**Interviewer:** The target is a bacterial protein containing a transketolase C-terminal domain. The nanobody's residues are numbered sequentially along its chain.

Target: MAEPIEIGKADVVRVGKDLTLIAYGAMVPRVVDAANKLADDGIEAEVIDLMTISPLDEDTIIQSVKKTGRAVVVHEASRSFGVGAELCARINDKAFFHLEAPVKRVTGYDIHPPFFAREQHYLPSVLRIYDEARETLSI

Starting nanobody: EVQLVESGGGLVQAGGSLGLSCSASGLISSESKMGWYRQAPGKQREFVARILNEDEIKYADTVKGRFTISRDNAKNTVYLQMNSLKPEDTAVYYCSSLSRDQRLYWGQGTLVTVSS

This is the structural model for those sequences.
Amino acid sequence: MAEPIEIGKADVVRVGKDLTLIAYGAMVPRVVDAANKLADDGIEAEVIDLMTISPLDEDTIIQSVKKTGRAVVVHEASRSFGVGAELCARINDKAFFHLEAPVKRVTGYDIHPPFFAREQHYLPSVLRIYDEARETLSI
Amino acid sequence: EVQLVESGGGLVQAGGSLGLSCSASGLISSESKMGWYRQAPGKQREFVARILNEDEIKYADTVKGRFTISRDNAKNTVYLQMNSLKPEDTAVYYCSSLSRDQRLYWGQGTLVTVSS
């Protein structure tokens, strides 16, 4: 009996001990690239891919955050806003005692408005993800 | 705005004891997590102890059995009783508070010097 993928399970793409980076969809490759930059600094980031086809795998997320003490949720701006807020609320509810720093959310550019038509301009950059991860570690 | 003020630091001989306190000047919810960190010269700030309530307390391995954190919510104060002090415990000790709404506050620090 083979089980290719459990429904509702997140994927731990990279194991780490220093912080947890949580992403889904188009953000996952950029988060992995940011984790590689962090590794060059000697920082071991855990990367969780939520997988976009399932209910939220709260248990995987909470277990990781209890281990690392620091969480960064990376998502597309308005399209993913509700999911990001839900993740932050669950982490704060279930892992609060273990947090070393506030839960950080990283979304699209903090720039003006919808006249930027190309979707790629609204996605968090690798450098911004990296910088925000470094910030939570310095707190 | 919340301000955290540490007190009780000073010079103490190795093997001695010292009690630190941290008072808050603003509203801090009883649901806020309080903690102690320390930073020795030339080193990164490191965790010492944290407390949410009587059942949720954690210590760094280097201080377990020697330090005790406690909290008096009525006085908005967290305490760190430090026993069996070692020269390695010499550092500036910082109080912290993290609320459930993600507000993080730090005190200005109090110096503890442990002489041999």

Where do they meet?

**Designer:** On a patch of helix and loop, where target Phe96, Phe97 and Pro102 offer nonpolar surface beside Asn92 and Glu100. All structures and binding effects here are computed estimates, untested by experiment.

**Interviewer:** Does predicted binding rise after the binder substitutions Lys33 to Asn, Leu98 to Tyr and Arg100 to Val?

**Designer:** No, it falls sharply, and the binder cannot be placed reliably. In the starting design, CDR1's Lys33 hydrogen-bonds to the target backbone. In CDR3, Leu98 rests against target Phe96 and Pro102, and Arg100 bonds to target Asn92. Tyrosine may be too bulky, and valine has no polar side chain.

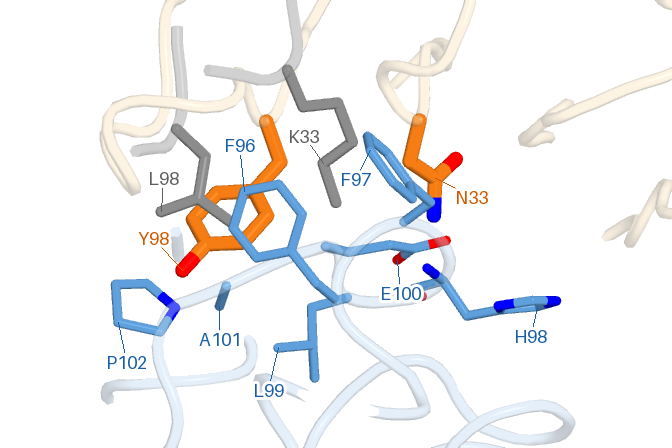
Leu98 to Tyr and Lys33 to Asn near target Phe96 and Pro102, with old side chains gray, new ones orange and target residues blue. Each close-up shows one of several predicted models, with close polar atoms joined by dashes; the description keeps to bonds found in a majority of the models.

**Interviewer:** With Lys33 to Asn, Glu56 to Lys and Lys58 to Leu, would the complex be more or less stable?

**Designer:** More stable, the prediction says, so this becomes the parent sequence. The binder shifts, and Asn33 keeps hydrogen bonds to the backbone of target Phe96 and Leu99. In CDR2, positions 56 and 58 leave target Phe97: Lys56 only grazes the target, while Leu58 meets its Glu100. These contacts don't clearly explain the gain.

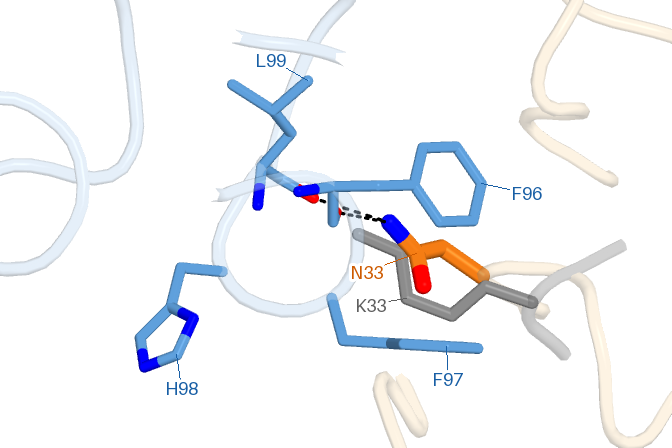
Lys33 to Asn beside target Phe96, Phe97 and Leu99.

**Interviewer:** Can Glu31 to Trp, Asn33 to Tyr and Arg100 to Thr be regarded as beneficial?

**Designer:** No, they are predicted to be very detrimental. The pose moves, and Trp31, like the glutamate, hardly reaches the target. Tyr33 bonds to target Leu99 but no longer to Phe96, and Thr100 loses the bonds to target Asn92. Those missing polar links probably matter.

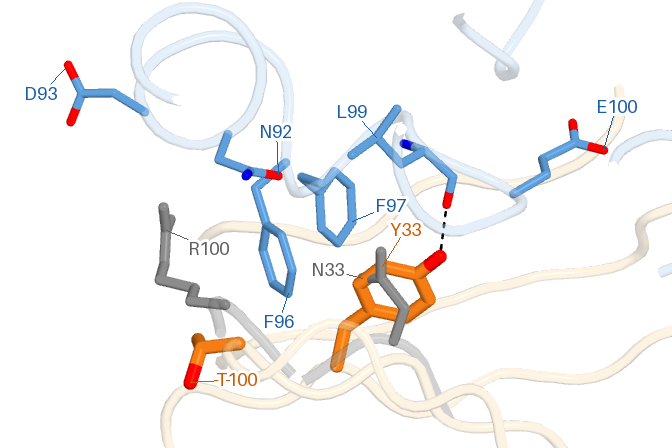
Asn33 to Tyr and Arg100 to Thr near target Asn92, Phe96 and Leu99.

**Interviewer:** My colleague expects Ser32 to Gly, Leu98 to Gln and Arg100 to Thr to bind more poorly than the parent sequence. Is that so?

**Designer:** Yes, far more poorly in the prediction, with no dependable pose. Ser32 is peripheral, but Leu98 lies against target Leu99, Ala101 and Pro102, a nonpolar spot that may disfavor glutamine. Threonine also lacks arginine's reach.

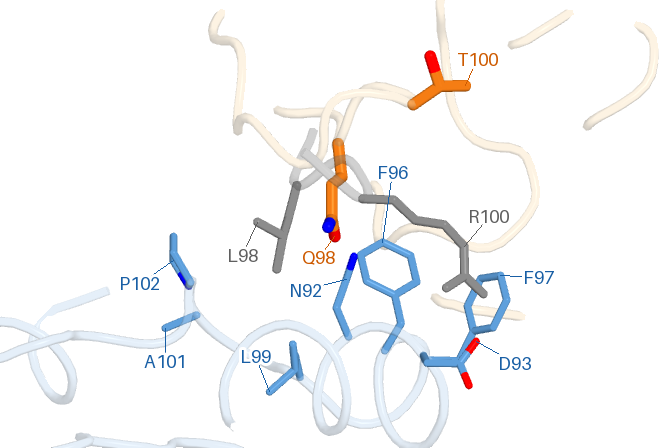
Leu98 to Gln and Arg100 to Thr, overlaid on the parent's pose near target Asn92 and Pro102.

**Interviewer:** Is the interaction likely to be reinforced by Ser32 to Arg, Lys56 to Thr and Leu98 to Phe?

**Designer:** No, it is predicted to be badly undermined, and no placement is convincing. Ser32 and Lys56 only skim the target, so I suspect the rigid ring fits poorly where Leu98 sits, though Arg32 also adds bulk.

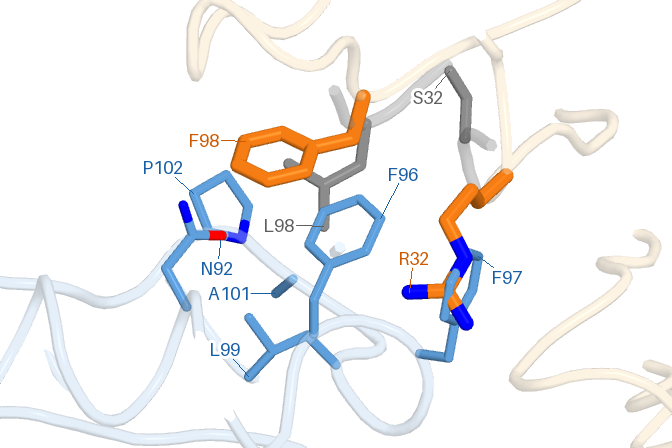
Leu98 to Phe and Ser32 to Arg, overlaid on the parent's pose near target Phe96 and Pro102.

**Interviewer:** Does binding rise after Ser30 to Asn, Ser32 to Ala and Leu98 to Ile?

**Designer:** No, predicted binding falls. Positions 30 and 32 stay marginal. Ile98 keeps target Ala101 and Pro102 but trades Leu99 for Glu100, suggesting that shape matters here even between isomers.

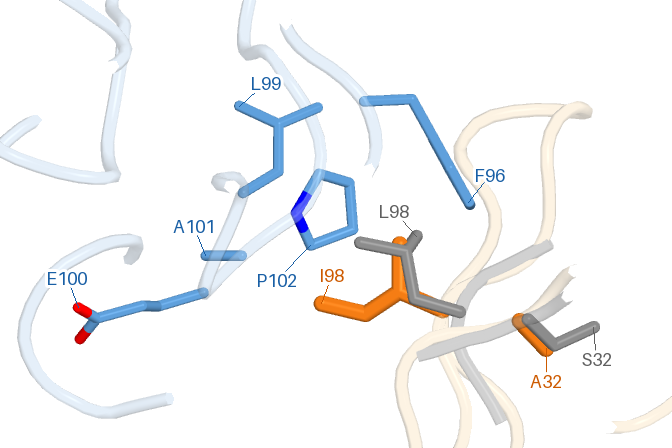
Leu98 to Ile and Ser32 to Ala near target Leu99, Glu100 and Pro102.

**Interviewer:** Would Asn33 to Lys, Leu52 to Ile and Lys56 to Val make the complex more or less stable?

**Designer:** Much less stable, by prediction, with no trustworthy pose. In the parent sequence, Asn33 bonds to the target backbone and CDR2's Leu52 leans on target Phe97 and His98. Lysine makes similar bonds in the starting design, so the cause may be its new surroundings or the CDR2 substitutions.

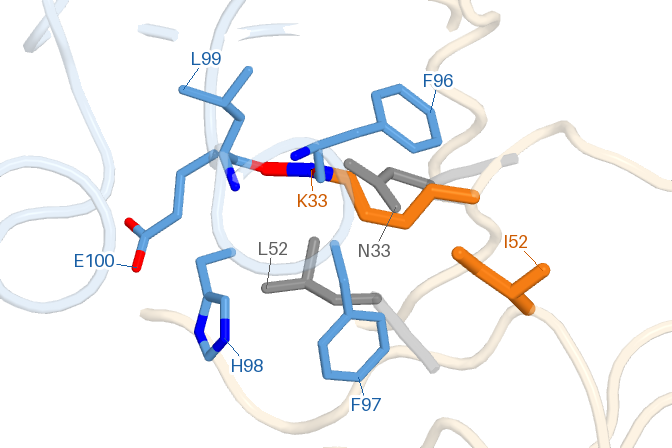
Asn33 to Lys and Leu52 to Ile near target Phe97 and His98.

**Interviewer:** Are Glu31 to Ile, Asn33 to Val and Arg100 to Ser beneficial?

**Designer:** No, the predicted harm is large, and the binder's position is uncertain. Glu31 makes little contact, but valine cannot reproduce Asn33's side-chain hydrogen bonding, and serine is probably too short to replace Arg100 at target Asn92.

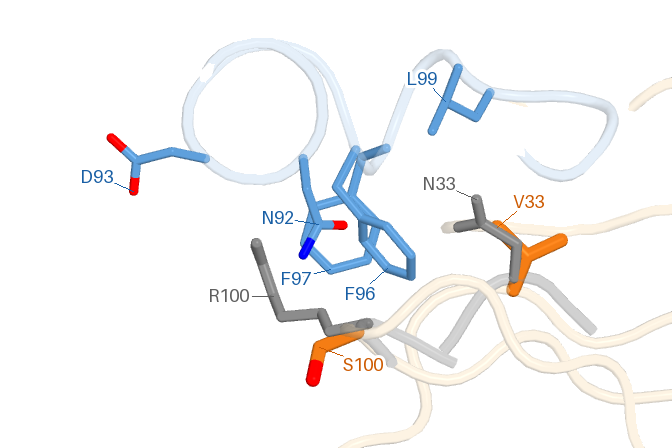
Asn33 to Val and Arg100 to Ser, overlaid on the parent's pose near target Asn92 and Phe96.

**Interviewer:** Is my colleague right to expect poorer binding from Glu31 to Asp, Asn33 to Asp and Leu104 to Trp?

**Designer:** Yes, much poorer in the model, which finds no credible pose. Unlike asparagine, aspartate cannot donate hydrogen bonds to backbone carbonyls. Tryptophan may also crowd target Pro102 and Ile139, which CDR3's Leu104 covers.

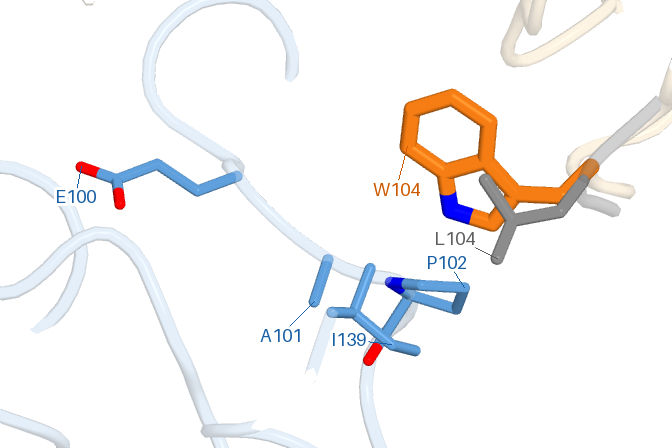
Leu104 to Trp, overlaid on the parent's pose near target Pro102 and Ile139.

**Interviewer:** Are Ser32 to Asp, Met34 to Leu and Leu52 to Gly likely to reinforce the interaction?

**Designer:** Yes, it is predicted to be reinforced, and this becomes the parent sequence. Asp32 stays peripheral, and position 34 has no steady contact before or after. Gly52 gives up leucine's contact with target His98 and only brushes Phe97, yet binder Asn33 and Arg50 both gain hydrogen bonds to Phe97's backbone. Arg50 also leaves the repulsive neighborhood of target Arg70. Removing the leucine may make room, though this step cannot separate the substitutions.

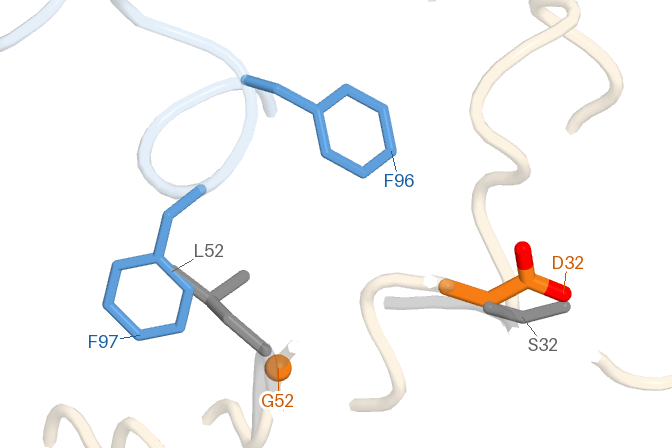
Leu52 to Gly and Ser32 to Asp near target Phe96 and Phe97, with the old binder overlaid on the new pose.

**Interviewer:** Does binding rise after Asp32 to Tyr, Leu98 to Phe and Gln102 to Ser?

**Designer:** No, predicted binding drops steeply, leaving no reliable pose. CDR3's Gln102 bonds to target Asn92 and the backbone of Val103, a span serine probably cannot bridge. A ring may also disturb Leu98's fit, which now includes target Phe96.

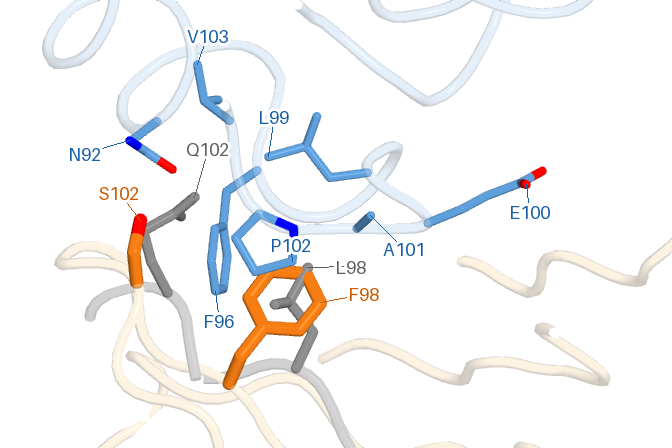
Leu98 to Phe and Gln102 to Ser near target Asn92, Pro102 and Val103.

**Interviewer:** Would Glu31 to Asp, Asn33 to Leu and Lys56 to Arg leave the complex more or less stable?

**Designer:** Less stable, as modeled. Positions 31 and 56 keep their contacts. Leu33 still touches target Phe96 and Phe97 but loses the backbone hydrogen bonds, and binder Arg50 loses its salt bridge to target Glu100. Nonpolar contact alone seems insufficient at position 33.

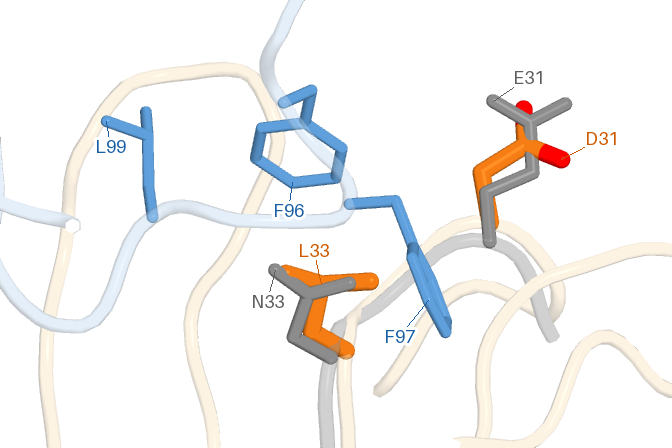
Asn33 to Leu and Glu31 to Asp near target Phe96, Phe97 and Leu99.

**Interviewer:** Can Asp32 to Gln, Leu98 to Pro and Arg100 to Val be considered beneficial?

**Designer:** No, they are predicted to be highly detrimental, and the pose is unresolved. Proline may distort CDR3 while removing Leu98's broad contact, and valine cannot copy Arg100's bond to the backbone of target Asn92.

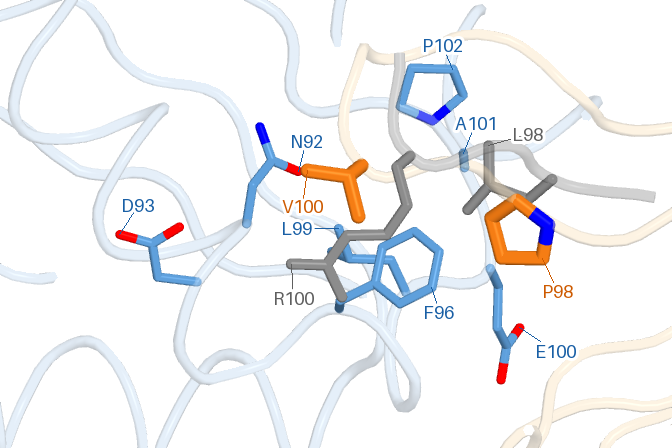
Leu98 to Pro and Arg100 to Val near target Asn92, Phe96 and Pro102.

**Interviewer:** My colleague thinks Lys56 to Arg, Ile57 to Thr and Leu104 to Asp would weaken binding. Do you agree?

**Designer:** Yes, the predicted loss is large, with no settled placement. Arg56 preserves lysine's contact with target Phe97 in an earlier step, and Ile57 is marginal. I suspect Asp104, which replaces the leucine beside nonpolar target Pro102 and Ile139 with a charge.

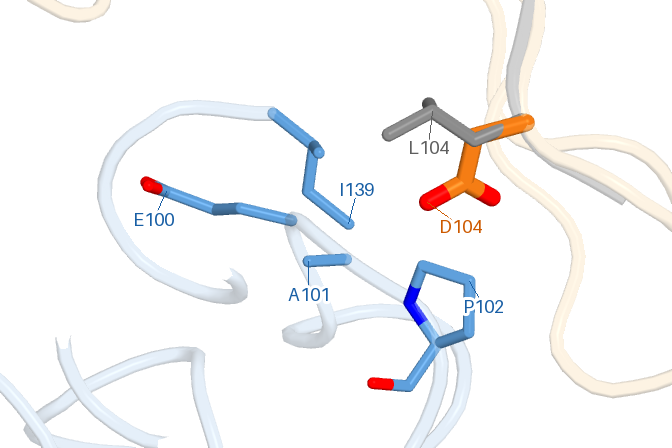
Leu104 to Asp, overlaid on the parent's pose near target Pro102 and Ile139.

**Interviewer:** Would Glu31 to Met, Leu98 to Ala and Arg100 to Gly reinforce the interaction?

**Designer:** No, they are expected to undermine it severely, and no clear pose emerges. Leu98 and Arg100 both cover target Phe96, so shrinking them probably exposes it and forfeits Arg100's bond to target Asn92.

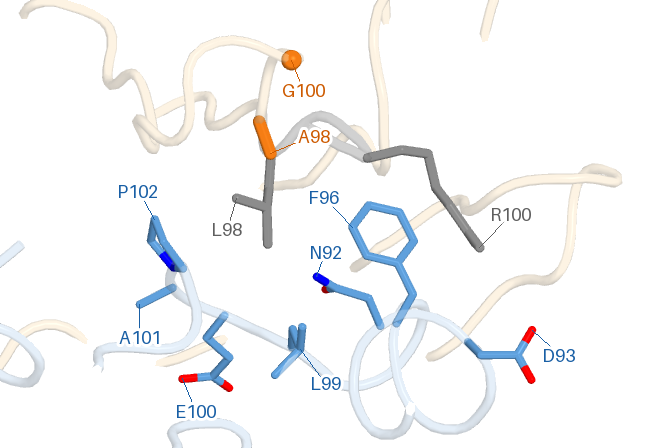
Leu98 to Ala and Arg100 to Gly, overlaid on the parent's pose near target Asn92 and Phe96.

**Interviewer:** Does binding rise after Leu58 to Gln, Leu98 to Trp and Arg100 to Leu?

**Designer:** No, predicted binding falls a long way, without a believable pose. Glutamine may suit target Phe97 less than Leu58 does, tryptophan may overfill Leu98's space, and leucine lacks Arg100's hydrogen-bonding group.

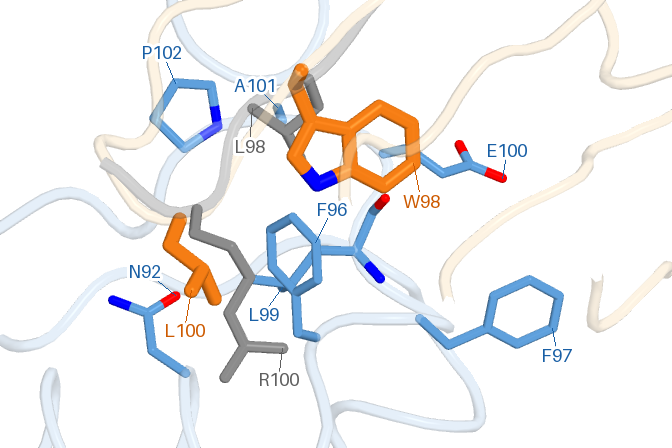
Leu98 to Trp and Arg100 to Leu, overlaid on the parent's pose near target Asn92, Phe96 and Pro102.

**Interviewer:** Which design is best overall?

**Designer:** The one carrying Asp32, Asn33, Leu34, Gly52, Lys56 and Leu58. It is predicted to bind far better than the start, with moderate confidence in its interface.

Final nanobody: EVQLVESGGGLVQAGGSLGLSCSASGLISSEDNLGWYRQAPGKQREFVARIGNEDKILYADTVKGRFTISRDNAKNTVYLQMNSLKPEDTAVYYCSSLSRDQRLYWGQGTLVTVSS

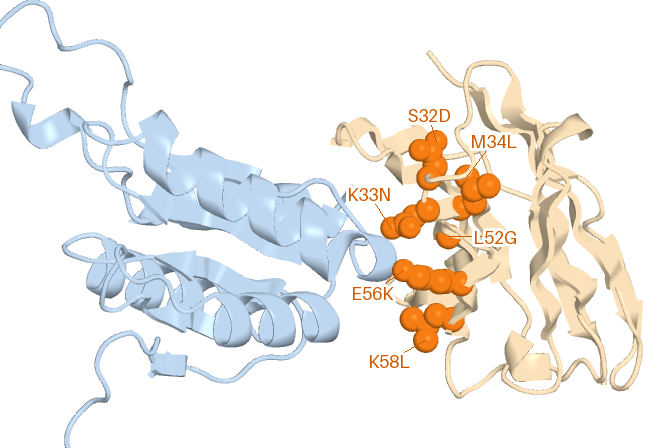
The final complex, with the target pale blue, the binder pale orange and side chains that differ from the start as orange spheres.

**Interviewer:** What does this target want from a binder?

**Designer:** The predictions favor hydrogen bonds to its exposed backbone, surrounded by well-fitted nonpolar contact. Binder Asn33 bonds to the backbone of target Phe96, Phe97 and Leu99. Binder Arg50 bonds to Phe97's backbone and pairs with target Glu100, while Lys56 and Leu58 flank Phe97 and position 52 can be tiny. In CDR3, the long polar Arg100 and Gln102 reach target Asn92, and leucines at 98 and 104 cover target Pro102. Framework Arg45 and Trp106 meet the target's C-terminus.

Since substitutions always come in groups, individual effects remain inferences. Still, the predictions argue against nonpolar, aromatic or acidic residues at binder position 33, replacing Leu98, shortening Arg100 or Gln102, and bulk or charge at 104.